The target is a polymerase nucleotidyl transferase domain-containing protein from the Parcubacteria group; the sequence shown may be one domain of it. The binder is a minibinder of 77 residues.

Target sequence: MVKKVLPENIIKAAKSFRSSLENDRILIDSMIIFGSQAKGNTRPESDIDICVVSPSFGRNDLEEMQMLFRKARRVDSRIEPYPLNPKNLKEVDNPIVSEILSWGVLV

Starting design: MSEEIKKRLAKIKKEAMKRLGFEGYSPDVREMFDRALAAVAEDAEEEGEEPDEETLAYYLKFILRVARRFLARRRRR

Predicted structure:
Amino acid sequence: MVKKVLPENIIKAAKSFRSSLENDRILIDSMIIFGSQAKGNTRPESDIDICVVSPSFGRNDLEEMQMLFRKARRVDSRIEPYPLNPKNLKEVDNPIVSEILSWGVLV
Amino acid sequence: MSEEIKKRLAKIKKEAMKRLGFEGYSPDVREMFDRALAAVAEDAEEEGEEPDEETLAYYLKFILRVARRFLARRRRR
Repeated sequence: MVKKVLPENIIKAAKSFRSSLENDRILIDSMIIFGSQAKGNTRPESDIDICVVSPSFGRNDLEEMQMLFRKARRVDSRIEPYPLNPKNLKEVDNPIVSEILSWGVLV
Repeated sequence: MSEEIKKRLAKIKKEAMKRLGFEGYSPDVREMFDRALAAVAEDAEEEGEEPDEETLAYYLKFILRVARRFLARRRRR
């Protein structure tokens, strides 16, 4: 997993999003920035892809994604959240998991 | 649900299907897609006003991410 220095405003957006989720008592194992931000090929409008790892996820993908998108929109509309259960970080045949393991930046 | 919100959501559905290509027309993808549309319809009704362009972009992002997650699960090896 790669350690990278991201722009402070990107880190701040991710930390604000984490705080919003924690205010709703969602247990977060880790929060990982992936996609263009993690790879460093961004433009000013680039989305902030954030994987939220929580043991609470994996029960109903649609409801979990909807909840995350609602909160992300209120924090920073560039955030595109992706819920993941910790057990699914082992599924390296999932392209997003493979990308996170290769390029992900821990918040 | 107001007629204006229905028109906006129909445009989002068409745009999402266009970006998914022919896979967006398969019955199981359409079912998951319609579930995602129903979710955003609830959000639009709670706001009560015609969605602006930023709100429509948010709905499209959500629908596409749900649809693509579903597609990835079908084809994962």

All structures and binding outcomes described here were computed by models, not measured, and none should be taken as experimental evidence.

### Y58->W / K61->S

Both mutations fell on helix 3 of the binder. Y58 packed on the target's F69 and R73 and hydrogen-bonded to the backbone of R70. K61 formed a salt bridge with the target's D47 and packed on E80.

The design was a poorer predicted binder than the starting design, which remained the incumbent. W58 kept its packing on F69 and R73 and added S77, but lost the hydrogen bond to R70. S61 hydrogen-bonded to E80 without reaching D47. Serine carries no charge to pair with D47, which may explain part of the loss, though the two mutations were not separated.

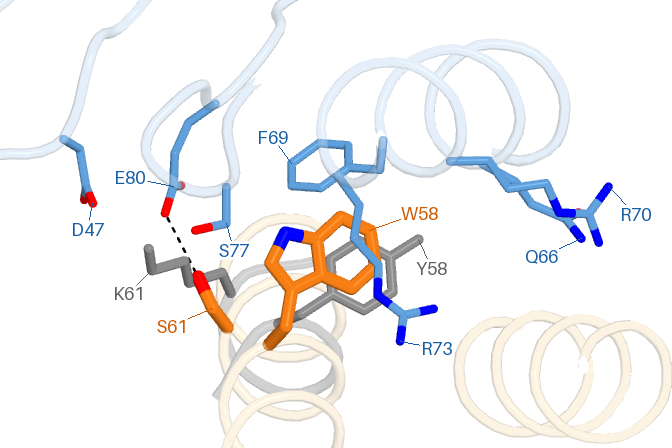
Close-up of Y58->W and K61->S near target residues D47, F69, R70, R73 and E80, with the old side chains in gray, the new ones in orange and the target's residues in blue. The close-ups each come from a single predicted structure, whose polar contacts are dashed; some don't hold up in repeat predictions, and the text doesn't count them.

### K18->A / E46->D / R69->M / R77->Q

Only one of these four binder residues had a steady contact with the target. R69, on helix 3, bridged to D61, packed on M65 and Y82, and hydrogen-bonded to the backbone of P83. K18 on helix 1, E46 on helix 2 and R77 in the end loop touched nothing steadily.

Predicted affinity was essentially unchanged, and the incumbent stayed. M69 gave up the salt bridge but packed on D61, M65, Y82 and P83. Methionine is nonpolar and flexible, so its packing may have made up for the lost charge pair.

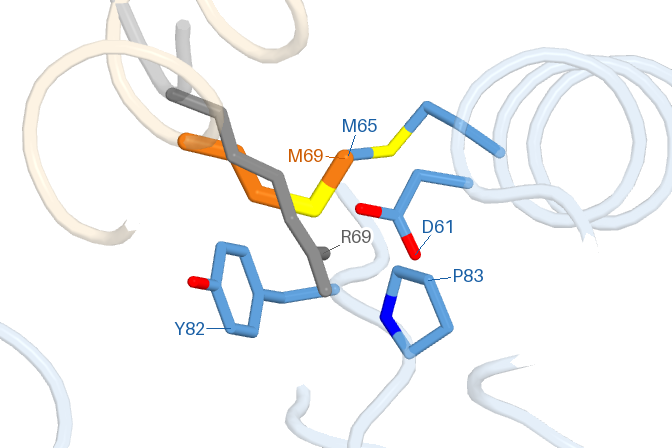
Close-up of R69->M beside target residues D61, M65, Y82 and P83.

### A36->S / R65->H

A36, on helix 2, made only slight contact with the target's L62. R65, on helix 3, was far busier: it bridged to D49 and E80, packed on M65, F69 and Y82, and hydrogen-bonded to the backbone of E80.

Computed binding stayed level, so neither mutation was carried forward. H65 still packed on F69 and E80 and hydrogen-bonded to E80, while the binder's K61 gained a salt bridge with E80. Histidine is polar and can still serve an acidic neighbor, which may be why the loss of the arginine's wider contacts did not show.

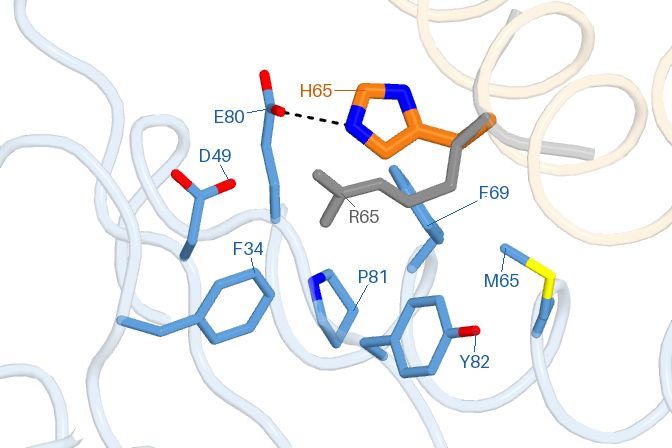
Close-up of R65->H among target residues D49, M65, F69, E80 and Y82.

### R73->K / R76->N

These residues sit near the end of helix 3. R73 formed a salt bridge with the target's D61; R76 formed one with E91 and packed on D93.

The design was predicted to bind about as well as the incumbent, which was kept. K73 preserved the bridge to D61, as expected when one positive side chain replaces another. N76 retained only a faint contact with D93, yet no cost appeared in the prediction.

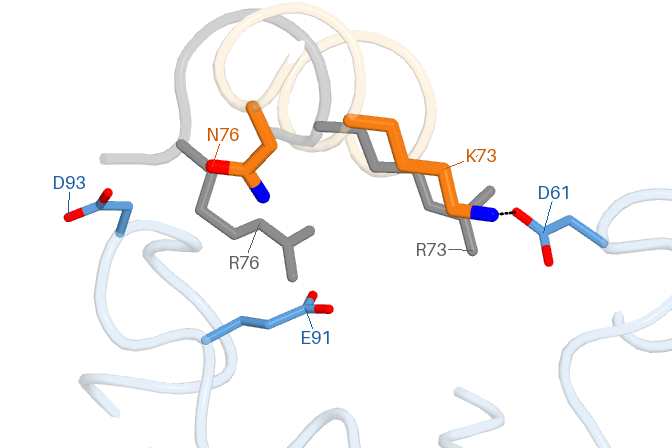
Close-up of R73->K and R76->N near target residues D61, E91 and D93, with the old binder laid onto the new pose.

### K18->A / E47->D / R69->M / A72->E

On helix 2, E47 bridged to the target's R73. On helix 3, R69 held D61, M65, Y82 and the backbone of P83, while A72 had no steady contact. K18, on helix 1, had none either.

This design was a better predicted binder, and all four mutations were carried forward. D47 kept the bridge to R73, M69 packed on D61, M65, Y82 and P83, and E72 packed on N94. K18->A and R69->M had appeared together before without a gain, so the improvement may owe something to E47->D or A72->E, but nothing isolates either.

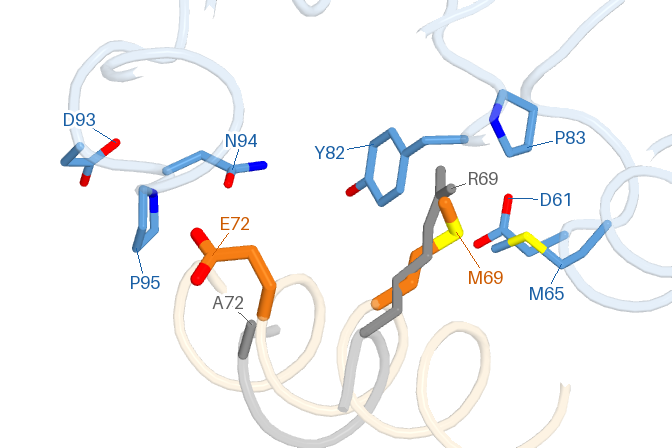
Close-up of R69->M and A72->E near target residues D61, M65, Y82, P83 and N94.

### D43->T / R65->W

D43, on helix 2, packed on the target's R70 and bridged to it. R65 remained the hub of helix 3, bridging to D49 and E80, packing on M65, F69, E80 and Y82, and hydrogen-bonding to the backbone of E80 and P81.

Predicted affinity decreased sharply, and the incumbent stood. The model gave no trustworthy placement for the new complex, so no replacement contacts can be read. Both mutations removed a charge that had been paired with an opposite one on the target, a likely source of the loss.

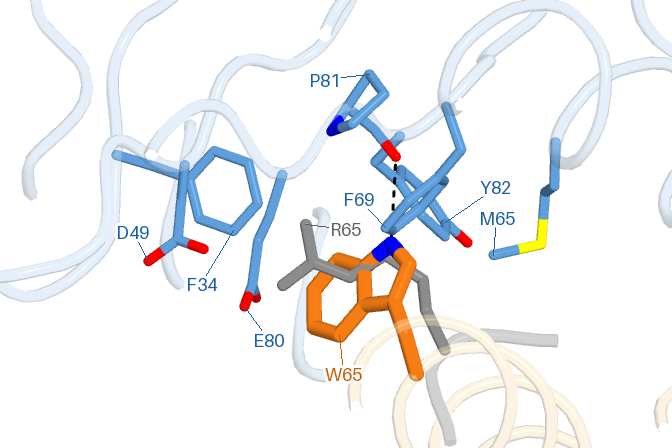
Close-up of R65->W among target residues D49, M65, F69, E80 and Y82.

### D47->N / Y58->E / R75->L / R76->P

The binder's D47 bridged to the target's R73. Y58 packed on F69, R73 and S77 and hydrogen-bonded to the backbone of F69, R73 and I79. R75 bridged to D93 and hydrogen-bonded to its backbone, and R76 bridged to E91 and D93.

Computed binding went down by a large margin; nothing was carried forward. The binding pose was too uncertain to show new contacts. Three of the four mutations erased charges paired with the target, which probably contributed, but the individual costs cannot be divided.

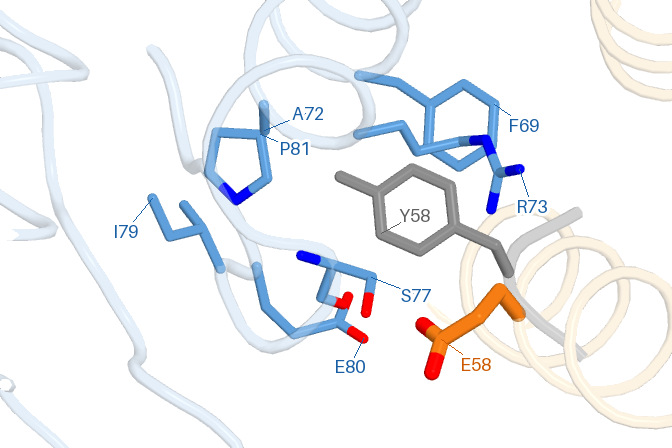
Close-up of Y58->E near target residues F69, R73, S77 and I79.

### R65->L / R76->M

Both arginines lay on helix 3. R65 bridged to D49 and E80 and packed on the surrounding M65, F69 and Y82; R76 bridged to E91 and D93.

The pair was predicted to weaken binding greatly, and the incumbent was retained. L65 still packed on M65, F69 and Y82, and M76 packed on D93 and N94, but every salt bridge from these two positions was gone. R75 also lost its bridge to D93. Nonpolar side chains cannot pair with the target's acids, the likeliest reason for the fall.

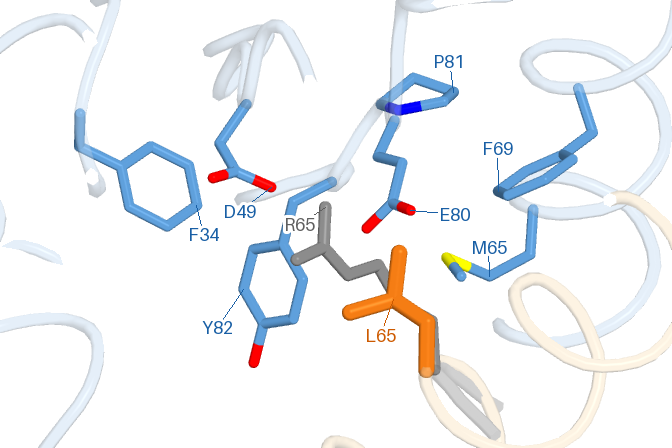
Close-up of R65->L among target residues D49, M65, F69, E80 and Y82.

### R35->A / E54->V / K61->P / R65->K

R35, on helix 2, packed on the target's L62. The other three were on helix 3: E54 hydrogen-bonded to S77, K61 bridged to the target's D47 and packed on E80, and R65 bridged to D49 and E80.

This was a far poorer predicted binder, and the incumbent did not change. No reliable pose emerged. Proline commonly disrupts helices, so K61->P is a plausible contributor, but R65->K and the others cannot be judged separately.

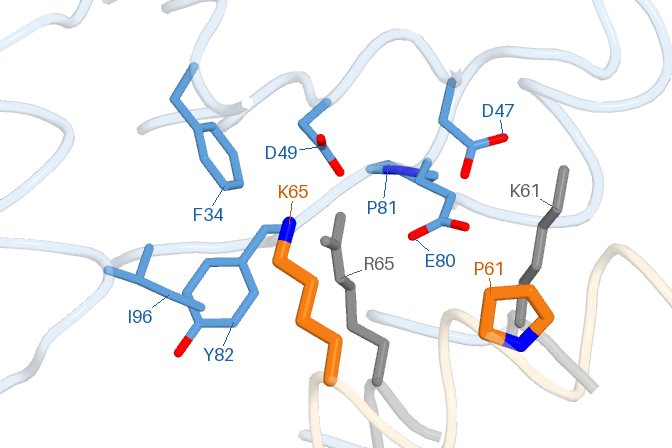
Close-up of K61->P and R65->K near target residues D47, D49, E80 and Y82, with the variant laid onto the earlier design's pose.

### A39->E / M69->F

A39, on helix 2, packed on the target's Q66. M69, on helix 3, packed on D61, M65, Y82 and P83.

Predicted binding dropped steeply, leaving the incumbent in place. E39 still packed on Q66, while F69 lost its contact with P83. Elsewhere, the binder's F62 no longer packed on L62, nor E72 on N94. Larger side chains at both positions may have disturbed the fit, but this pair alone cannot assign blame.

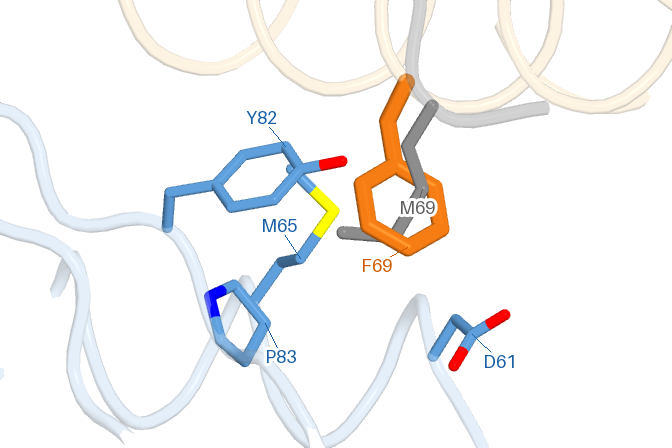
Close-up of M69->F beside target residues D61, M65, Y82 and P83, in the design that also carried A39->E.

### M69->F

Here the mutation at position 69 stood alone, replacing the methionine that packed on D61, M65, Y82 and P83.

The design was a poorer predicted binder, and M69 was kept. F69 again missed P83, and the binder's D47 lost its bridge to the target's R73. Phenylalanine is more rigid than methionine and may suit this site less well. The fall was smaller than when A39->E was also present, suggesting that the glutamate added a cost of its own.

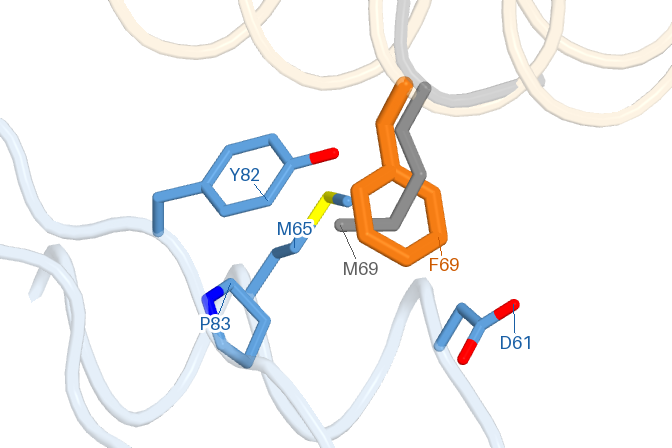
Close-up of M69->F as a single mutation, beside target residues D61, M65, Y82 and P83.

### A39->M / K61->Y / R73->E / R76->M

A39 packed on Q66. On helix 3, K61 bridged to the target's D47, R73 to D61, and R76 to E91 and D93.

Predicted affinity fell heavily, and the incumbent remained. The new pose was not dependable enough to describe. R73->E placed a negative side chain where a positive one had faced D61, so repulsion is a reasonable suspicion, though three other mutations came with it.

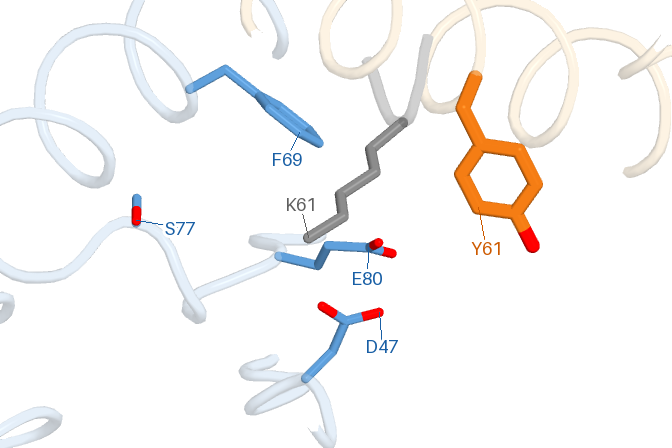
Close-up of K61->Y near target residues D47, F69, S77 and E80, with the variant laid onto the earlier design's pose.

### V66->A

V66, on helix 3, packed on the target's L62 and M65. It was the only residue changed.

Computed binding went up, and A66 was carried forward. The alanine touched L62 and M65 only lightly, and Y58, R65 and R73 each lost a contact elsewhere. The contacts therefore do not explain the gain.

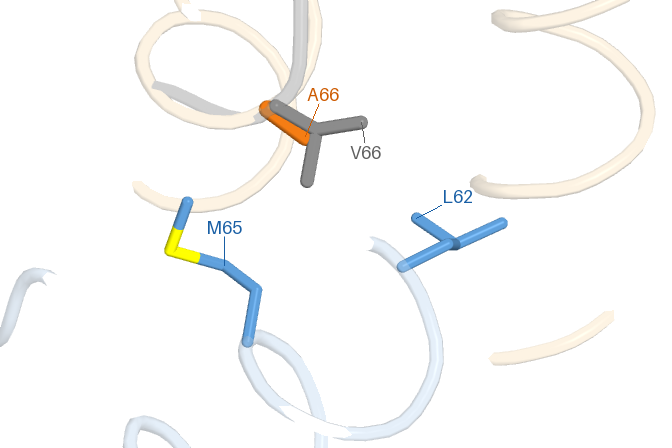
Close-up of V66->A beside target residues L62 and M65.

### R73->A / R76->H

R73 bridged to D61, and R76 bridged to E91 and D93 while packing on E91.

The design was predicted to weaken binding, so both arginines stayed. A73 reached nothing steadily; H76 packed on D93 and hydrogen-bonded to it, but made no salt bridge. Losing charge pairs with the target's acids probably mattered, consistent with the earlier design in which K73 kept its bridge and no loss appeared.

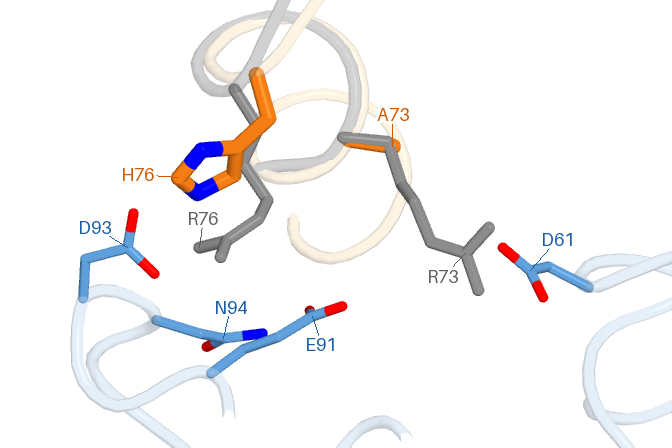
Close-up of R73->A and R76->H near target residues D61, E91 and D93.

### A39->G / D43->E

Both positions lie on helix 2. A39 packed on Q66; D43 hydrogen-bonded to Q66 and bridged to R70.

Together they made a better predicted binder, and both were carried forward. G39 hydrogen-bonded to Q66 through its own backbone. E43 packed on R70 and bridged to R73, while the binder's E46 gained a bridge to R70. Closer pairing of acids with the target's arginines may have helped, although R65 lost its bridge to E80 and the two mutations were not separated.

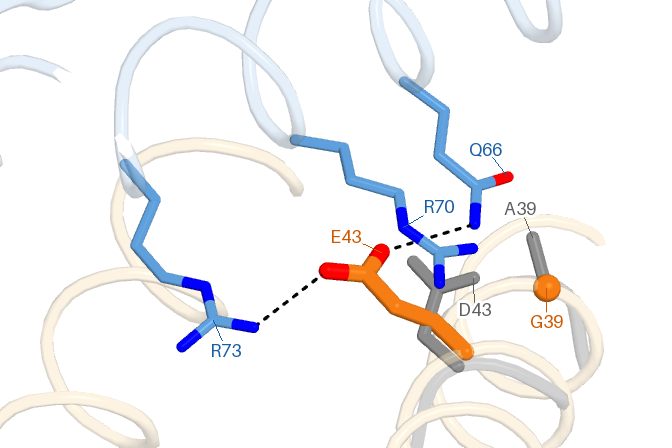
Close-up of A39->G and D43->E near target residues Q66, R70 and R73.

### F33->I / Y59->W

F33, on helix 2, had no steady contact with the target. Y59, on helix 3, only grazed R73.

The pair was predicted to strengthen binding, and both mutations joined the incumbent. I33 still had no steady contact, and W59 touched R73 as lightly as before. The interface contacts offer no explanation.

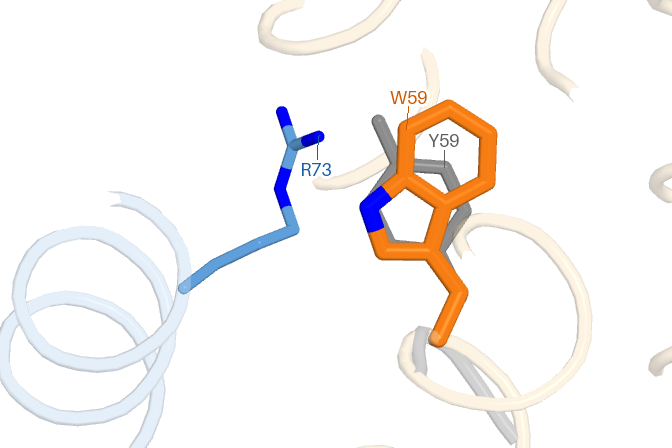
Close-up of Y59->W beside target residue R73.

### The final design

The last incumbent was the best design overall, with much stronger predicted binding than the starting design and a confidently modelled interface.

Final design: MSEEIKKRLAKIKKEAMARLGFEGYSPDVREMIDRALAGVAEEAEEDGEEPDEETLAYWLKFILRAARMFLERRRRR

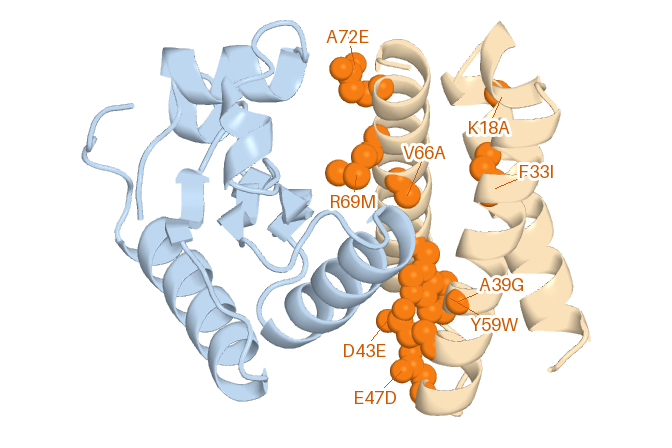
The whole final complex, with the target in pale blue, the binder in pale orange and the side chains that differ from the starting design as orange spheres.

### What this target wants from a binder

The predictions favor two helices with different chemistry. Helix 2 should offer acids to the target's R70, R73 and R74: E43, E46 and D47 do so in the final design. Position 39 should stay small, since glycine came with a gain, whereas glutamate appeared to deepen a loss.

Helix 3 needs a nonpolar and aromatic center. F62, never mutated, packs on L62, M65, Q66 and F69, and Y58 covers F69, R73 and S77. Methionine is favored over phenylalanine at 69, and alanine over valine at 66; these are the clearest lessons, because each change was made alone.

Around that center, positive side chains should meet the target's acids: K61 at D47 and E80, R65 at D49, R73 at D61 and E91, R75 at D93, and R76 at E91 and D93. Lysine at 73 and asparagine at 76 were tolerated together, as was histidine at 65 alongside A36->S, all in the starting design. Other replacements at these positions came only in weaker predicted designs, always in combination, so their separate costs remain uncertain.

The predictions advise against stripping several of these charges at once, placing an acid opposite D61, or putting proline in helix 3.